# Redesigning a nanobody against proteic killer suppression protein

The target was the bacterial proteic killer suppression protein.

Target sequence: MIKSFRDRRTAAIARGTPSRKLPRDIQRTALKKLRQLEAATNLDDLRIPPGNRLEALRGNREGQHSIRINSQWRICFRFHDGDAHDVEIVDYH

Starting nanobody, numbered sequentially along the chain: EVKLVESGGGLVQPGGSLRLSCAASGFGFRIEYMAWYRQTPGKQRDLVADIDSDGNTKYGDSVKGRFTISRDNTKNTVYLQMNSLKPEDTAVYYCTALWVGLDDPGRLYLSWGQGTQVTVSS

Co-folded model of the target and the binder:
Amino acid sequence: MIKSFRDRRTAAIARGTPSRKLPRDIQRTALKKLRQLEAATNLDDLRIPPGNRLEALRGNREGQHSIRINSQWRICFRFHDGDAHDVEIVDYH
Amino acid sequence: EVKLVESGGGLVQPGGSLRLSCAASGFGFRIEYMAWYRQTPGKQRDLVADIDSDGNTKYGDSVKGRFTISRDNTKNTVYLQMNSLKPEDTAVYYCTALWVGLDDPGRLYLSWGQGTQVTVSS
């Protein structure tokens, strides 16, 4: 389950509300990915579909993981005890 | 940490009414958003109604005109008045809240209640 969001724009997308702070063309896909993250009970659930490209992050995001929305945008999060924390839609390039 | 407690569920005849309550309790928090979802076995959770901190509301199409969400900010409580109940309204009703800690308002937390059963049976 998702337990927290890093910012309000991510929380808005997760509840199905459009956000003016994000490109309109990613918001439907972002919501779909956030619903997958909500349903996940372990990290390996997120390896399917393979387009998620589940990745452990490094550097200043050490301890986080990401799944892709598209080639530029990702959902970053911390995952422990079956729950997702600090969920954030990030411009990752 | 915020704990959500639902109440007011039960068994009711078609055409009847119920009022659900969800009280948020904890220390050092502010509620940004509250909602009611419902779930029947084998189906995903559906939005029933939500209400934001400004009092703006949204309803699922199947309940529009029959259900009313309201909020008492002084009690951190949300209500769902359910009128003209139908057998298809039978479900577990979950309260959810999006909240912030007063000492860290940048991070938003999502809490779910344990659910309350509503059964509409002839």

All structures and outcomes here were computed by a structure prediction model, not measured, so the effects on binding are only plausible guesses.

## 1. L to F at position 98

Mutating L to F at position 98, in the nanobody's CDR3 loop, gave a variant far inferior by the score to the starting design, which served as the reference.

L98 had rested against the target's F5 and A11, a nonpolar patch well matched to leucine. With F98, the model could not place the nanobody reliably, so there were no new contacts to inspect. Phenylalanine is also hydrophobic, which suggests that the trouble lay in its larger, more rigid ring. The mutation was dropped.

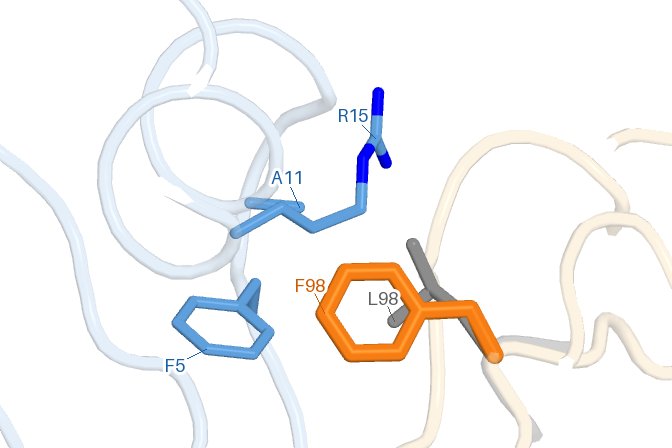
L to F at position 98, with the old side chain in gray, the new one in orange, and target residues F5, A11 and R15 in blue. Dashes in these pictures mark polar contacts in a single prediction; some don't hold up in repeat predictions, and the text doesn't count them.

## 2. K to P at position 58

In CDR2, K to P at position 58 was far inferior to the reference by the score and was not kept.

K58 had only grazed the target's R15, G16 and T17, so lost contacts hardly explain why the predicted complex became uncertain. Proline restricts the backbone and lacks an amide hydrogen, and it may have disturbed the nanobody's own structure.

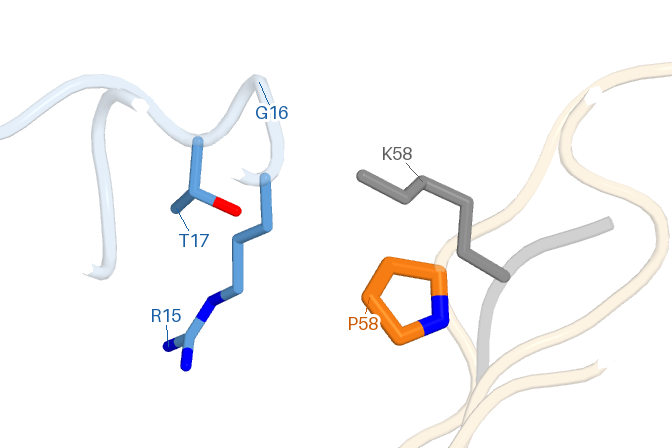
K to P at position 58, laid onto the reference's pose beside target residues R15, G16 and T17.

## 3. L to R at position 110

The next variant carried L to R at position 110, in CDR3. By the score it was inferior by a wide margin, and the reference stood.

L110 had formed a backbone-to-backbone hydrogen bond with the target's K3 while lying against both K3 and F5. The arginine variant had no dependable binding geometry. A long, positive side chain is probably a poor neighbor for an aromatic ring flanked by an already positive lysine.

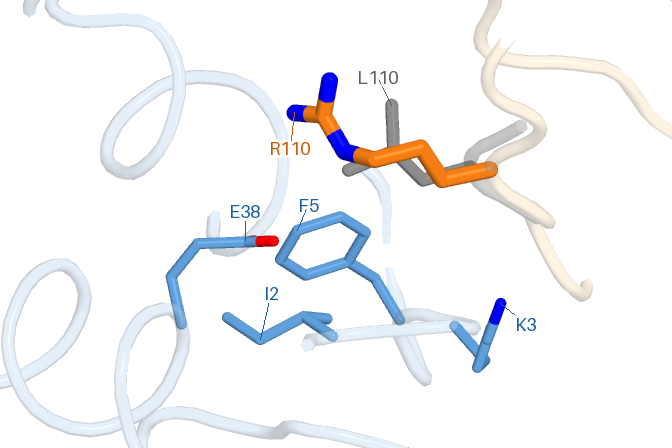
L to R at position 110, with target residues I2, K3, F5 and E38.

## 4. G to D at position 106

G to D at position 106, also in CDR3, proved inferior by the score and was set aside.

G106 had made only glancing contact with the target's R6 and D7, and the model was unsure where the mutated nanobody sat. Those contacts explain little. The loop may need glycine's conformational freedom, or the new carboxylate may have been repelled by the target's D7.

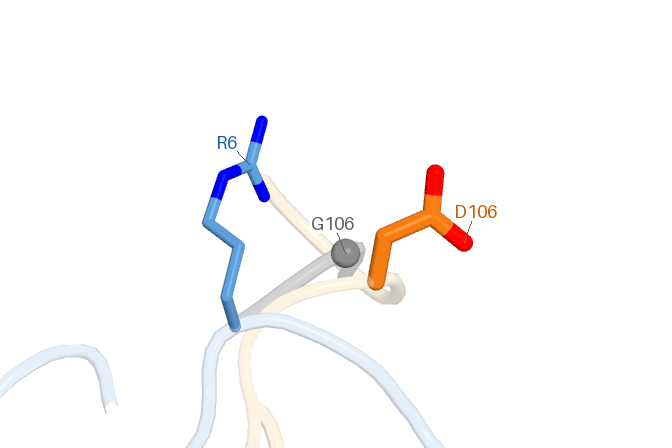
G to D at position 106, with target residue R6.

## 5. L to D at position 108

With L to D at position 108, the nanobody was inferior to the reference by the score, so leucine stayed.

This CDR3 residue had hydrogen-bonded through its backbone to that of the target's F5 and leaned on the target's D7 and R8. Aspartate could in principle pair with R8, but no trustworthy complex emerged. Leucine probably covered the nonpolar portions of these charged residues in a way that a short, polar side chain could not.

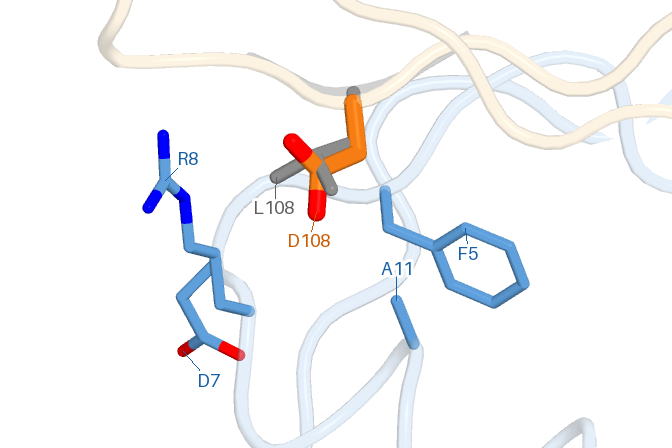
L to D at position 108, with target residues F5, D7, R8 and A11.

## 6. L to E at position 110

Mutating L to E at position 110 produced a variant that was inferior by the score and was discarded.

Leucine's contacts with the target's K3 and F5 gave way to an unresolved binding mode. Glutamate complements the charge of K3, which might be why it cost less than arginine. Still, both charges lost to leucine, suggesting that nonpolar contact beside F5 mattered more than electrostatics.

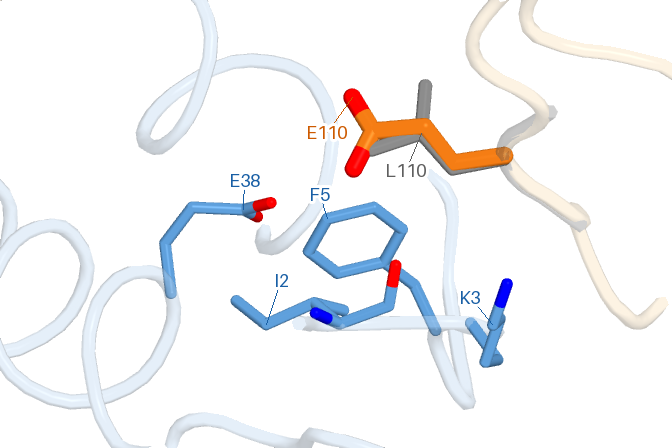
L to E at position 110, with target residues I2, K3, F5 and E38.

## 7. R to D at position 107

R to D at position 107 reversed a charge in CDR3. The result was far inferior by the score, leaving the reference unchanged.

R107 had lain against the target's S4 and D86 and formed a salt bridge with D86, although it also sat near the target's positive R6. The model found no convincing placement for the aspartate variant. Any relief from repulsion by R6 was presumably outweighed by losing the bridge and bringing a negative charge toward D86.

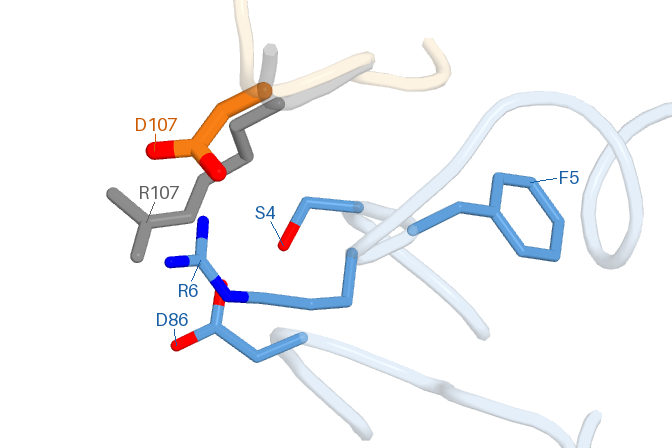
R to D at position 107, laid onto the reference's pose beside target residues S4, F5, R6 and D86.

## 8. L to T at position 108

By the score, L to T at position 108 was far inferior to the reference, and it went no further.

Leucine's backbone bond to the target's F5 and its contacts with D7 and R8 had no reliable counterpart in the new prediction. Threonine is uncharged, so charge alone could not account for both losses at this position. Like aspartate, it is smaller and more polar than leucine, and it probably covered this surface poorly.

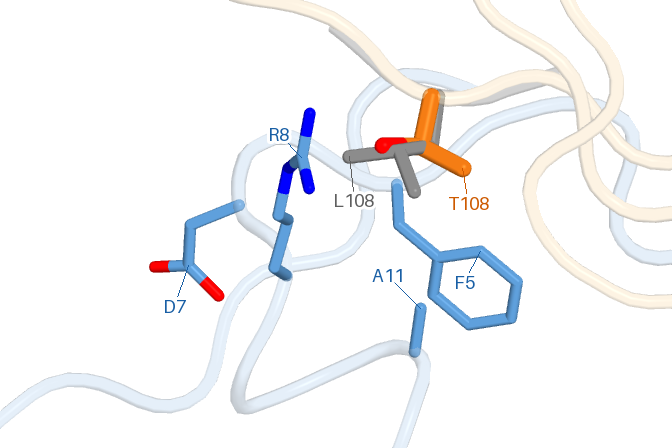
L to T at position 108, with target residues F5, D7, R8 and A11.

## 9. R to L at position 107

The variant with R to L at position 107 came out far inferior by the score and was rejected.

Leucine offers a nonpolar surface, somewhat like the stem of arginine, but it cannot form a salt bridge with the target's D86. The predicted docking became uncertain, which suggests that simply filling the space beside the target's S4 and D86 was not enough.

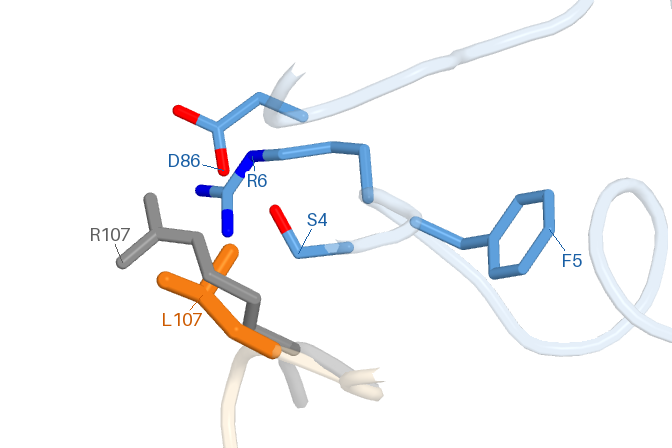
R to L at position 107, laid onto the reference's pose beside target residues S4, F5, R6 and D86.

## 10. R to Q at position 107

Changing R to Q at position 107 left the design far inferior by the score, and arginine was retained.

Glutamine is fairly long and can donate hydrogen bonds, but it lacks the charge and full reach that arginine had brought to the target's D86. The model could not settle on a complex. A neutral polar group was apparently no substitute for the salt bridge.

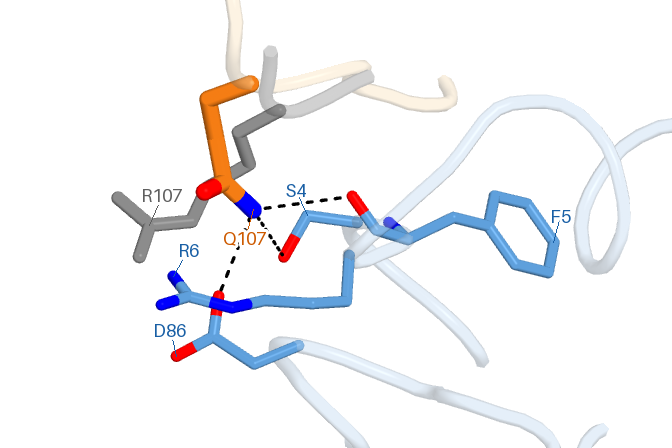
R to Q at position 107, with target residues S4, F5, R6 and D86.

## 11. R to N at position 107

R to N at position 107 was far inferior by the score, so the starting design remained the reference.

Asparagine is shorter still than glutamine, and it too left the nanobody's position in doubt. Acidic, hydrophobic and neutral polar replacements had now all fared badly. The simplest inference is that each lacked a long, positive side chain to pair with the target's D86.

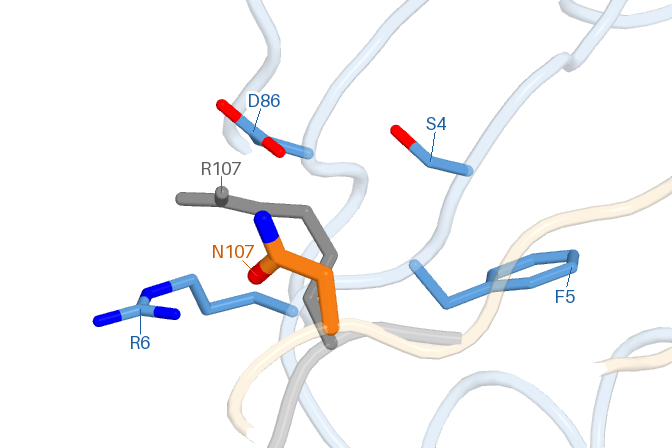
R to N at position 107, laid onto the reference's pose beside target residues S4, F5, R6 and D86.

## 12. K to R at position 58

The variant with K to R at position 58 was superior by the score and became the reference.

Where lysine had merely brushed the target's R15, G16 and T17, arginine formed hydrogen bonds to the backbone of R15 and G16. The charge was unchanged, so the gain probably came from the guanidinium group, which reaches farther and offers more donors to the carbonyls exposed where a helix gives way to a loop. Proline had offered no such donors.

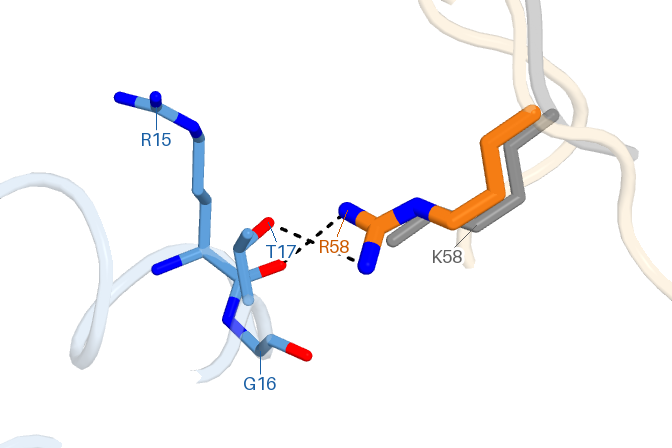
K to R at position 58, with target residues R15, G16 and T17.

## 13. L to T at position 108, alongside R58

L to T at position 108 was tried again, now in the design carrying R58. Against this reference it was far inferior by the score and was dropped.

As before, replacing the leucine that met the target's F5, D7 and R8 left no credible predicted complex. The added hydrogen bonds in CDR2 apparently could not make up for the change in CDR3.

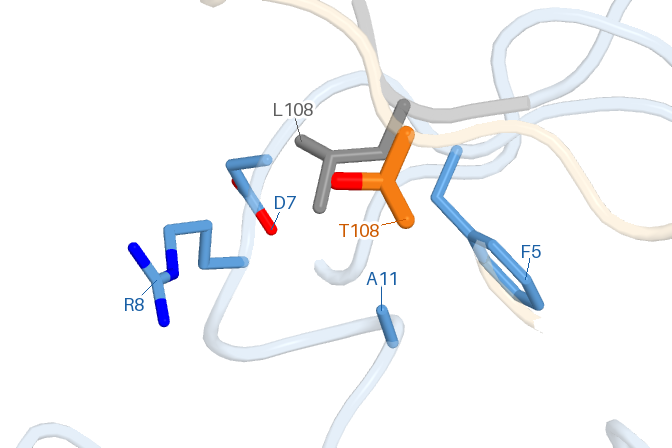
L to T at position 108, with target residues F5, D7, R8 and A11.

## 14. Y to A at position 109

Mutating Y to A at position 109, in CDR3, made the design far inferior by the score. Tyrosine stayed in place.

Y109 had rested on the target's S4, and without its ring the model could not dock the nanobody with any certainty. That contact seems modest for so large an effect. Because Y109 lay between the nanobody's L108 and L110, both bonded to the target's backbone, it may also have helped hold that stretch in shape.

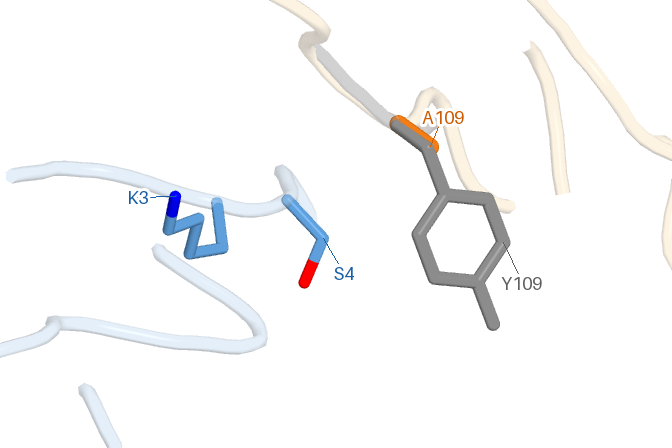
Y to A at position 109, with target residues K3 and S4.

## 15. Y to V at position 33

In CDR1, Y to V at position 33 was far superior by the score. It joined R58 in the new reference.

Both tyrosine and valine touched the target's R15, and the new contacts appeared elsewhere. The nanobody's D50, in CDR2, gained a salt bridge with R15, while its R58 came close to the same positive side chain. Removing the bulky ring plausibly made room for R15 to meet D50, a benefit that seems to have outweighed any repulsion from R58.

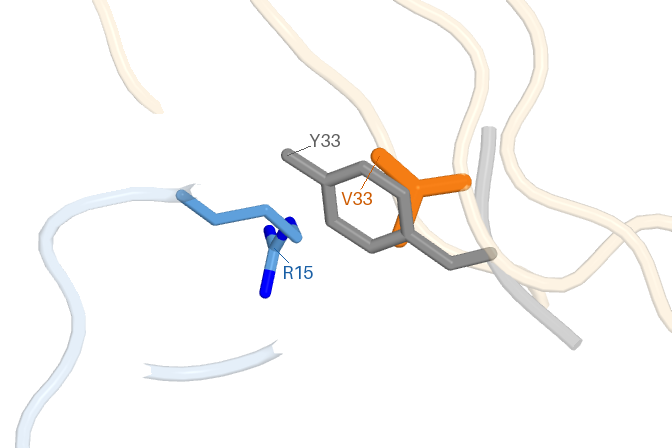
Y to V at position 33, with target residue R15.

## 16. L to V at position 110

L to V at position 110 gave a variant superior by the score to the reference carrying V33 and R58, and it was kept.

In that reference, L110 had its backbone hydrogen bond to the target's K3 but nestled only against F5. V110 kept the bond and fitted against both K3 and F5. Nearby, the nanobody's R107 lost its contact with the target's S4 but held its salt bridge to D86.

Unlike arginine and glutamate, valine preserved the position's nonpolar character. Its branched shape also favors an extended backbone, which may have suited the pairing with the target's chain.

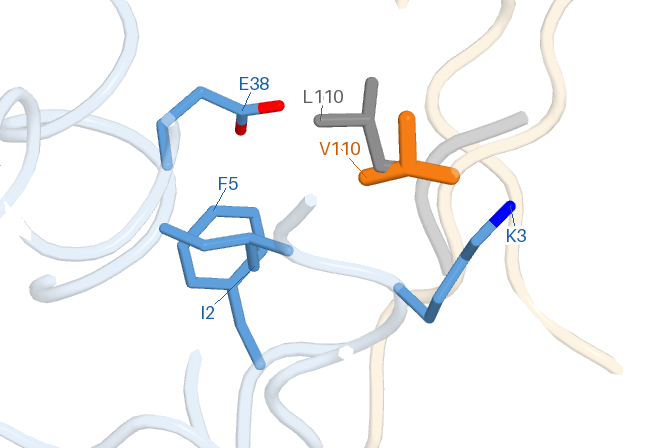
L to V at position 110, with target residues I2, K3, F5 and E38.

## The final design and what the target wants

The best design combined Y to V at position 33, K to R at position 58 and L to V at position 110. It was far superior to the start by the score, and its interface was predicted with confidence.

Final sequence: EVKLVESGGGLVQPGGSLRLSCAASGFGFRIEVMAWYRQTPGKQRDLVADIDSDGNTRYGDSVKGRFTISRDNTKNTVYLQMNSLKPEDTAVYYCTALWVGLDDPGRLYVSWGQGTQVTVSS

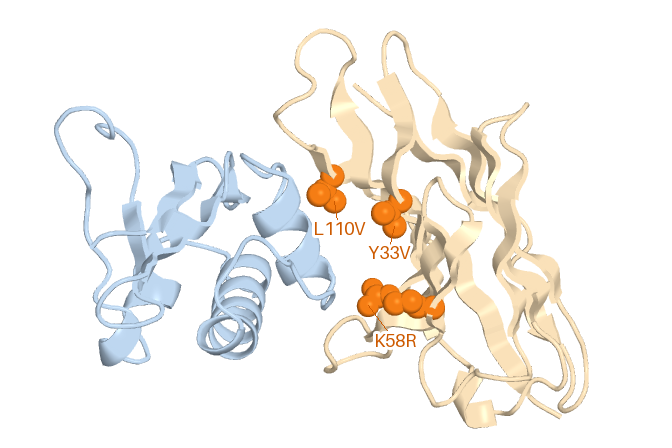
The whole final complex, with the target in pale blue, the nanobody in pale orange and the side chains that differ from the start as orange spheres.

The predictions favored a CDR3 that ran along the target's N-terminal segment, with binder positions 108 and 110 bonded to the backbone of F5 and K3. They preferred leucine at 108, tyrosine at 109, a compact hydrophobic residue at 110, and arginine at 107 to reach the target's D86. Leucine at 98 covered the target's F5 and A11. The binder's E32 also formed a salt bridge with the target's R8, and its framework W112 touched the target's M1, though neither was tested by mutation.

Around the target's R15, the predictions favored a small side chain such as valine at binder position 33, an aspartate at 50 to pair with the charge, and arginine at 58 to bond to the backbone.

The changes they argued against were a bulky ring at 98, proline at 58, aspartate in place of G106, loss of the arginine at 107 or the ring at 109, short polar residues at 108, and either charge at 110.